# Nanobody substitutions against Lactococcus ribonuclease P protein

The target was the ribonuclease P protein component from Lactococcus.

Target sequence: MALKKALRIKKKRDFDNIFSARKSTANKKFIVYEIPSQTTHFRAAVSVSKKIGNAVVRNRIKRLVRHALVPLSSELSQTDFVIICRQGVETLSFEEVQKNLAHVLKVSKIYKKV

Starting nanobody (VHH), numbered sequentially along the chain: QWQLVESGGGLVQAGGSLRLSCTASGFTVSSVHMGWYRQTAGNEREWVAFIFPEFYTFYADSVEGRFTISRDNAKNTVYLQMNSLKPEDTAVYYCAADDLIPGQRSERQYWGQGTPVTVSS

In silico complex, binder last:
């Protein structure tokens, strides 16, 4: 299942605004930059460096991360965030991606703890 | 205490080039997220470029293709090479450092004092 297009950050200006706010959280596999969203829901982008792999590898990683966001969607705050994939993410199984993504989003308080 | 000192700003003609430097003390530039920001009067600081410990870089749309961020670990220094400068690039440029402690929100954000850049038409 793919993340809905309405929940994706596409405009370059939106990336500039998120990075200008300079609010970040990291774990070993992901870095997250965030600002409050102007929408009534979250919006997300996934960034994968060319140093991690070729276009096929990078697109696979982007799809895995977007797919991992879908089950969390109802529990994410109204936040615009960029997920930056760190080196090593390309070796993870989908389960490991889900685990690490949930962890970094909890630490950032984007994913609300119960 | 962590400190950042910028240098290399000045007055330059449109189309010209400048190289900004940011020397860190109290920490190693390769272990943290480093960036450049800029600020015009009456506005908030805007992001210009990032360089990560993992060696990849990101640029704001307004500077991509003209500016290059780089790092010299031996000198504990980050650079911003600014080419094809425009009057719109006139600002005070700030070096920035964020710790990337895994499992924590970034709690330590450092700024330099800034270096002014003026691009005359």
């Amino acid at each position: 299942m793919a993340l809905k297009k309405a929940l994706r950050i596409k405009k370059k200006r939106d990336f500039d605004n998120i990075f200008s706010a300079r609010k970040s959280t990291a774990n070993k596999k992901f870095i997250v930059y965030e600002i409050p969203s102007q929408t009534t829901h979250f919006r997300a982008a996934v960034s994968v460096s060319k140093k991690i792999g070729n276009a096929v590898v990078r697109n696979r990683i982007k799809r895995l991360v977007r797919h991992a966001l879908v089950p969390l969607s109802s529990e994410l705050s109204q936040t615009d965030f960029v997920i930056i994939c760190r080196q090593g993410v390309e070796t993870l199984s989908f389960e490991e991606v889900q685990k690490n993504l949930a962890h970094v989003l909890k630490v950032s308080k984007i994913y609300k703890k119960v | 205490q962590w400190q950042l000192v910028e240098s290399g700003g000045g007055l330059v003609q449109a189309g010209g080039s400048l190289r900004l430097s940011c020397t860190a003390s109290g920490f190693t530039v390769s272990s943290v997220h480093m960036g450049w920001y800029r600020q015009t009067a009456g506005n908030e600081r805007e992001w210009v470029a990032f360089i990560f410990p993992e060696f990849y870089t990101f640029y704001a749309d307004s500077v991509e293709g003209r500016f290059t961020i780089s790092r010299d670990n031996a000198k504990n220094t980050v650079y911003l090479q600014m080419n094809s400068l425009k009057p719109e690039d006139t600002a005070v440029y700030y070096c920035a450092a964020d710790d990337l402690i895994p499992g924590q929100r970034s709690e330590r954000q450092y700024w330099g004092q800034g270096t002014p850049v003026t691009v005359s038409s």

All structures and binding effects described here were predicted by computation, not measured.

## Step 1: F to H at position 50, A to Y at position 97

Changing F to H at position 50 and A to Y at position 97 gave a far poorer predicted binder than the start. In CDR2, F50 had rested against target F19 and Y33, while the backbone of A97 in CDR3 had hydrogen-bonded to target R22. The variant could not be placed reliably, so lost hydrophobic packing and crowding by tyrosine remained only possible causes.

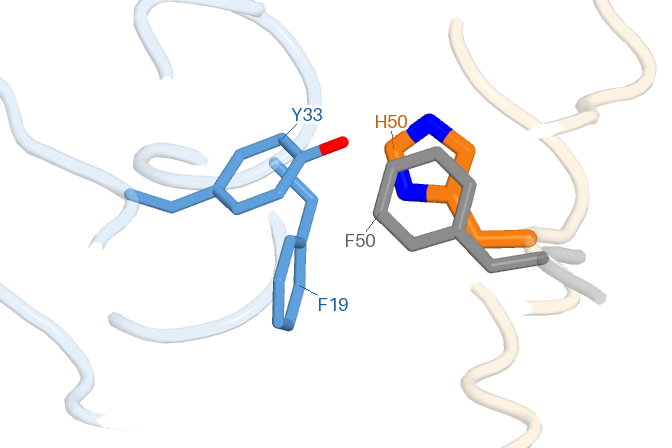
F to H at position 50 near target F19 and Y33, with the old side chain gray, the new one orange and target residues blue. The close-ups each come from a single predicted structure, whose polar contacts are dashed; the description keeps to bonds found in a majority of the models.

## Step 2: E to D at position 54

With E to D at position 54, predicted binding was essentially unchanged, and the start was retained. Both acids formed a salt bridge from CDR2 to target R86, suggesting that the shorter one still reached far enough.

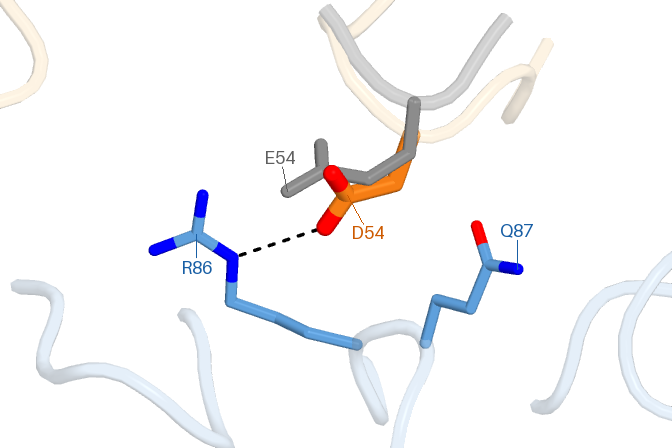
E to D at position 54, beside target R86 and Q87.

## Step 3: F to I at position 58

Substituting F to I at position 58 produced a comparable predicted binder and was not kept. This CDR2 residue exchanged contact with target S47 for target F19. Binder Y56 shifted its hydrogen bond from the target C85 backbone to target S47, and binder F52 reached target Y33. Gains and losses may have cancelled.

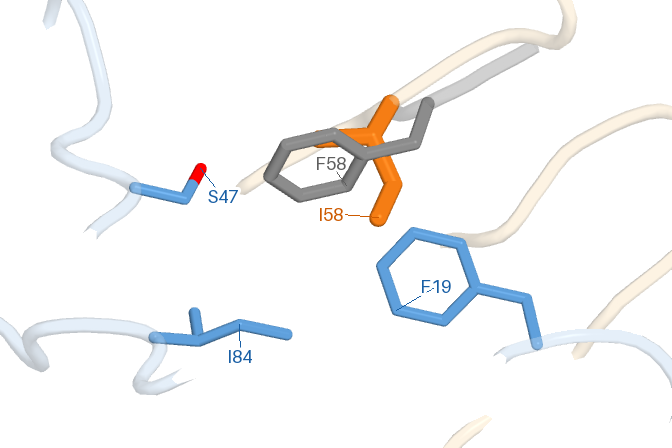
F to I at position 58, with target F19, S47 and I84.

## Step 4: Y to L at position 56, L to M at position 100

Together, Y to L at position 56 and L to M at position 100 made a better predicted binder, which became the best design so far. In CDR2, L56 still touched target S49 but lacked the tyrosine's contact with target I84 and its hydrogen bond to target C85. In CDR3, M100 kept target I31 and added A26, while binder F52 gained target Y33. The added packing may have outweighed the losses, though neither substitution could be credited alone.

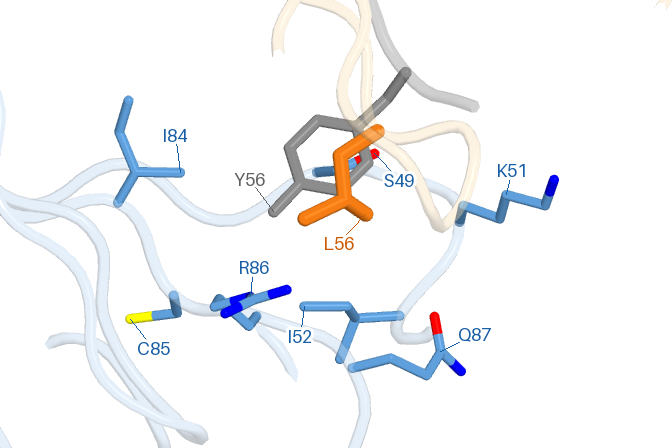
Y to L at position 56, among target residues including S49, I84 and C85.

## Step 5: F to G at position 55

The substitution F to G at position 55 yielded a better predicted binder and was carried forward. The CDR2 phenylalanine had leaned on target K51, whereas glycine hydrogen-bonded to it through the backbone, perhaps because the loop could bend more freely. In the framework, Y37, R45 and E46 gained contacts with target F19, S20 and K12, respectively. Binder W47 lost its hydrogen bond to target S20, and binder D61 left target K12.

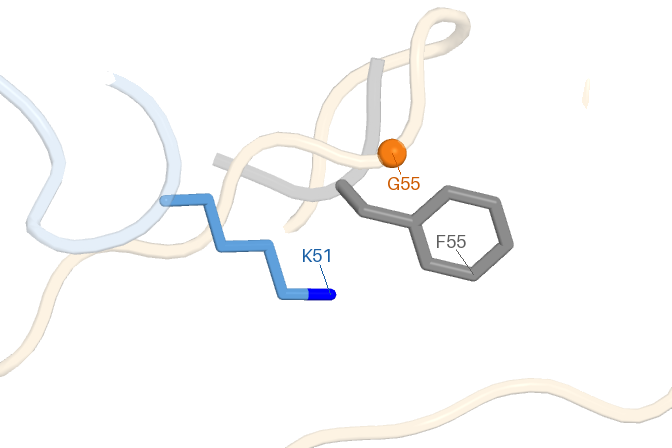
F to G at position 55, next to target K51.

## Step 6: H to M at position 33, M to L at position 100

Combining H to M at position 33 with M to L at position 100 gave a far better predicted binder, the new best design so far. In CDR1, H33 had hydrogen-bonded to target Y33, whereas M33 only grazed target R22 and Y33. The restored L100 gave up target A26, lay against target I31 and made a backbone hydrogen bond to target R86.

The nanobody also shifted. Its W47 gained packing against target D16 and S20, and its E54 backbone bonded to target S49, while its Y37 and R45 lost contacts. The benefit may have come from this reseating, but the two substitutions' shares were not separated.

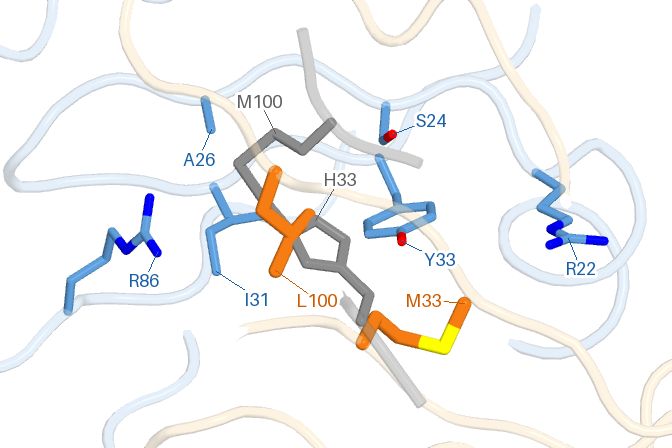
H to M at position 33 and M to L at position 100, with target R22, A26, I31, Y33 and R86.

## Step 7: F to M at position 52, A to Y at position 96

The variant with F to M at position 52 and A to Y at position 96 was a much poorer predicted binder and was dropped. In CDR2, F52 had spanned target I31, Y33 and I84, of which methionine kept only I31. In CDR3, A96 had scarcely reached target R22, and its replacement hydrogen-bonded to target Y33. The binder moved, and its W47 lost target D16 and S20. Either the missing ring or the added bulk could have unseated it.

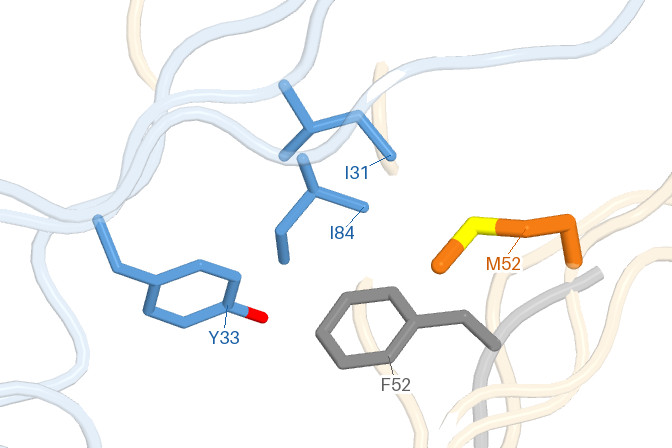
F to M at position 52, with target I31, Y33 and I84.

## Step 8: G to W at position 103

Introducing G to W at position 103 made a far poorer predicted binder, so glycine stayed. This CDR3 position kept its backbone hydrogen bond to target A26, and tryptophan added packing against target K28 and H103. The contacts did not explain the decline, although the loop may need glycine's flexibility.

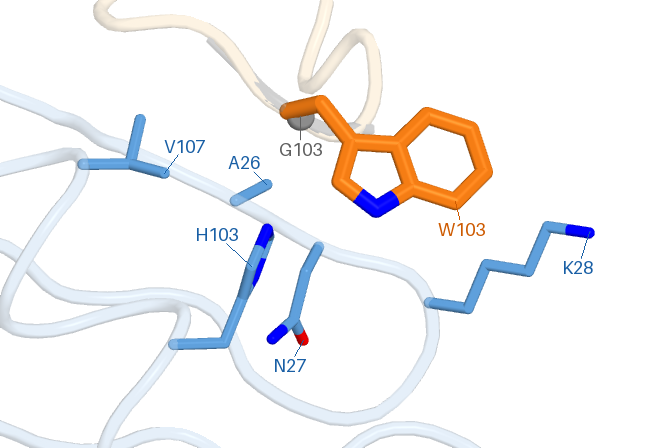
G to W at position 103, near target A26, K28 and H103.

## Step 9: E to N at position 54

After E to N at position 54, the design was a poorer predicted binder and was set aside. Asparagine preserved the backbone hydrogen bond to target S49, packed against that serine and bonded to the target C85 backbone, but lost glutamate's contacts with target R86 and Q87. Binder L56 also lost target I84. Since aspartate had been tolerated earlier, negative charge near the target arginine plausibly mattered.

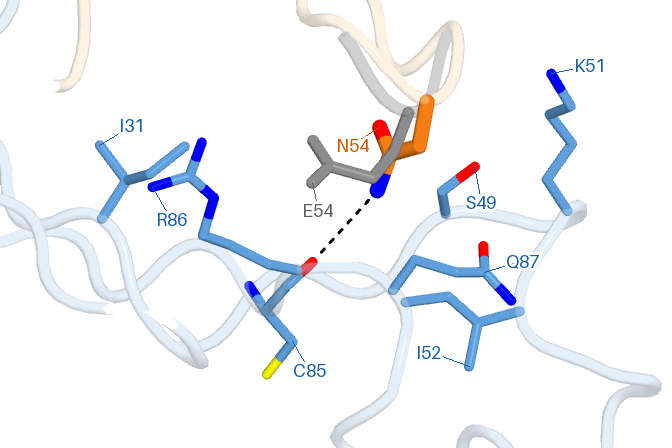
E to N at position 54, with target S49, C85, R86 and Q87.

## Step 10: F to Y at position 52, E to D at position 54

Pairing F to Y at position 52 with E to D at position 54 gave a far poorer predicted binder, and neither was kept. In a shifted pose, Y52 left target I31, Y33 and I84 and merely brushed F19, while D54 had no lasting partner. A hydroxyl may fit badly in this largely hydrophobic patch, but aspartate could also have contributed, having been tested alone only in the starting design.

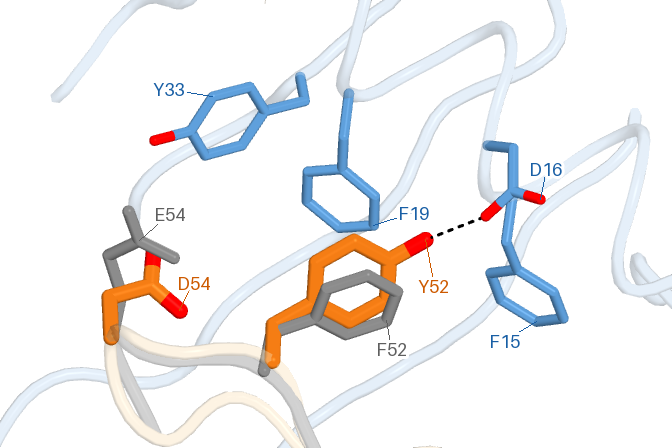
F to Y at position 52 and E to D at position 54, with the old binder overlaid on the new pose near target F15, D16, F19 and Y33.

## Step 11: F to D at position 50, A to G at position 97

With F to D at position 50 and A to G at position 97, the nanobody was a far poorer predicted binder, and both were discarded. No dependable pose emerged. Placing a charge against target F19 and Y33 was probably costly, and glycine might have loosened the backbone that had bonded to target R22.

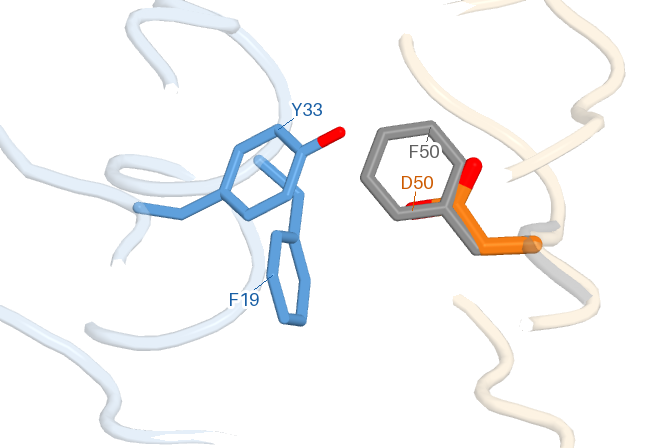
F to D at position 50, overlaid on the earlier design's pose beside target F19 and Y33.

## Step 12: L to Y at position 100

Changing L to Y at position 100 resulted in a much poorer predicted binder, which was not retained. Tyrosine touched target A26, I31 and Y33 and hydrogen-bonded to the last of these, but the backbone bond to target R86 disappeared. Binder P102 lost target N27 and K28, and binder F58 lost target I84. The larger ring seemed to gain contacts at the expense of other residues.

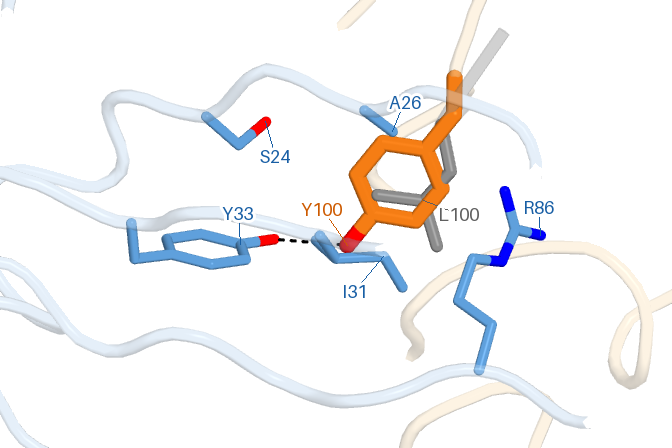
L to Y at position 100, with target A26, I31, Y33 and R86.

## Step 13: D to N at position 98, S to T at position 106

Two CDR3 substitutions, D to N at position 98 and S to T at position 106, made a far poorer predicted binder and were dropped. D98 had formed a salt bridge with target R22 and a hydrogen bond with target Y33, whereas N98 only skimmed target S24. T106 preserved the backbone bond to target S24, while binder L56 and F58 lost some packing. The missing charge was the likelier cause, though it was not isolated.

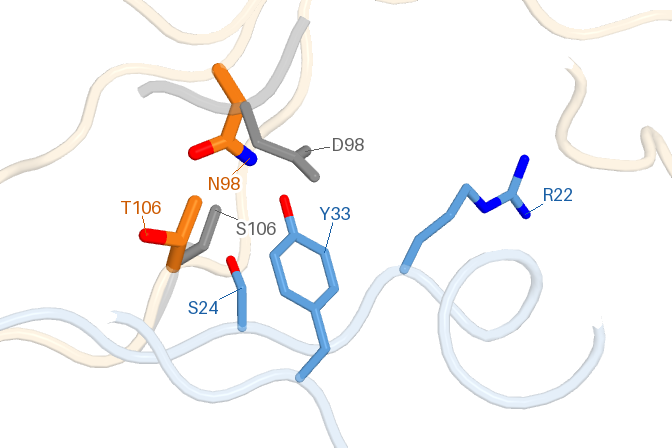
D to N at position 98 and S to T at position 106, with target R22, S24 and Y33.

## Step 14: A to E at position 96

On its own, A to E at position 96 gave a far poorer predicted binder, so alanine remained. Alanine had made marginal contact with target R22, yet offering that arginine an acid left no trustworthy pose. Together with the earlier tyrosine variant, this suggested limited room at position 96.

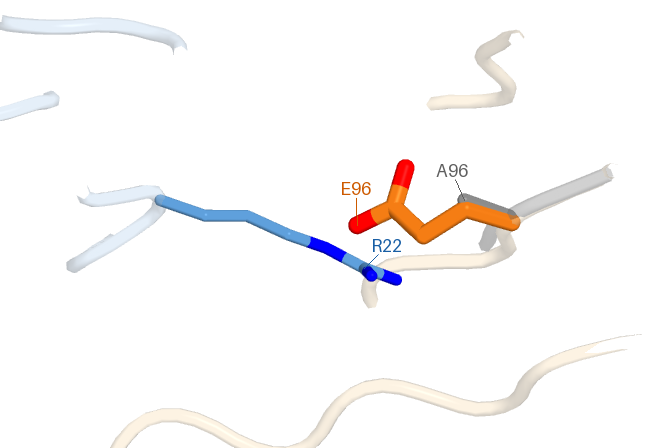
A to E at position 96, overlaid on the earlier design's pose near target R22.

## Step 15: Q to E at position 109

The design carrying Q to E at position 109 was a much poorer predicted binder and was not kept. The CDR3 glutamine had lain against target R22 and hydrogen-bonded to its backbone, while glutamate hardly met it. The site probably needed the amide's hydrogen-bond donor, which a carboxylate lacks.

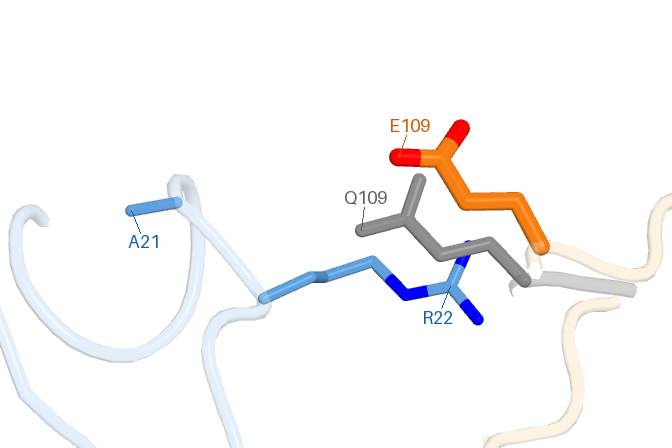
Q to E at position 109, beside target A21 and R22.

## Step 16: L to G at position 100

Substituting L to G at position 100 left a far poorer predicted binder, and leucine was retained. Glycine lost the packing against target I31 and the bond to target R86, keeping only faint contact with target A26 and R86. Binder F58 also lost target S47. With tyrosine disfavored too, a medium-sized hydrophobic side chain appeared to fit best.

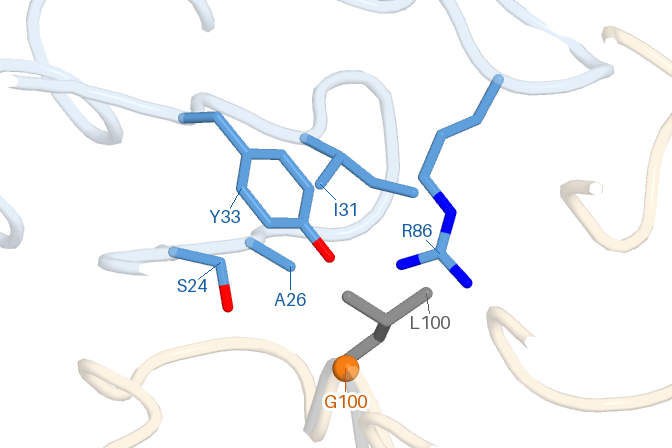
L to G at position 100, with target A26, I31 and R86.

## Step 17: F to I at position 58, Y to N at position 59

The combination of F to I at position 58 and Y to N at position 59 was a poorer predicted binder and was set aside. F58 had contacted target F15, F19, S47 and I84, but isoleucine reached only F19. Its CDR2 neighbor lost a glancing contact with target D16, and binder E64 lost its salt bridge to target K12. The ring may have mattered more in this pose than in step 3, or N59 may have been responsible.

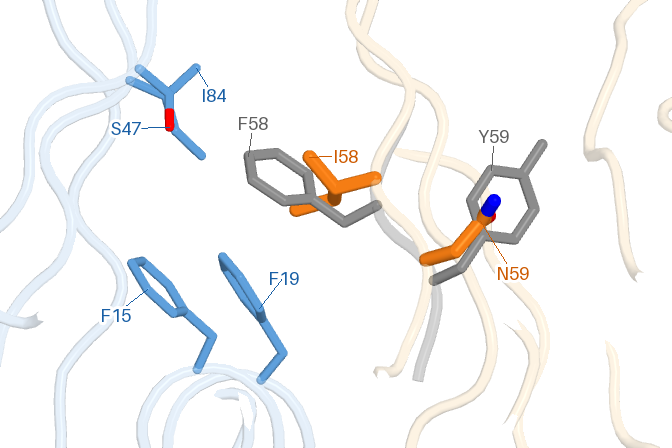
F to I at position 58 and Y to N at position 59, with target F15, F19, S47 and I84.

## Overall: H to M at position 33, F to G at position 55, Y to L at position 56

The best design came from step 6 and was a far better predicted binder than the start, with a confidently modelled interface.

Final sequence: QWQLVESGGGLVQAGGSLRLSCTASGFTVSSVMMGWYRQTAGNEREWVAFIFPEGLTFYADSVEGRFTISRDNAKNTVYLQMNSLKPEDTAVYYCAADDLIPGQRSERQYWGQGTPVTVSS

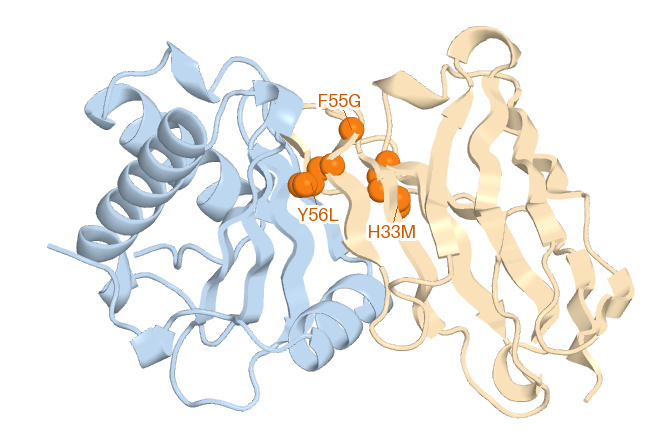
The final complex, with the target pale blue, the binder pale orange and side chains that differ from the start as orange spheres.

The predictions favored hydrophobic coverage of target F19, I31, Y33 and I84, supplied by binder W47, phenylalanines at 50, 52 and 58, and leucines at 56 and 100. They also favored glycine at 55, while methionine at 33 helped only as tested alongside L100. Target R22 was the polar hub, held by binder D98's charge, Q109's amide, the A97 and Y110 backbones, and the Y37 and W111 rings. An acid at binder position 54 suited target R86, and the backbones of binder G103 and S106 paired with the target strand at A26 and S24.

In the binder, the predictions argued against larger residues at 96 and 103, tyrosine or glycine at 100, an amide at 54 and an acid at 109. Replacing F50, F52 or D98 also looked risky, although that evidence came only from paired substitutions.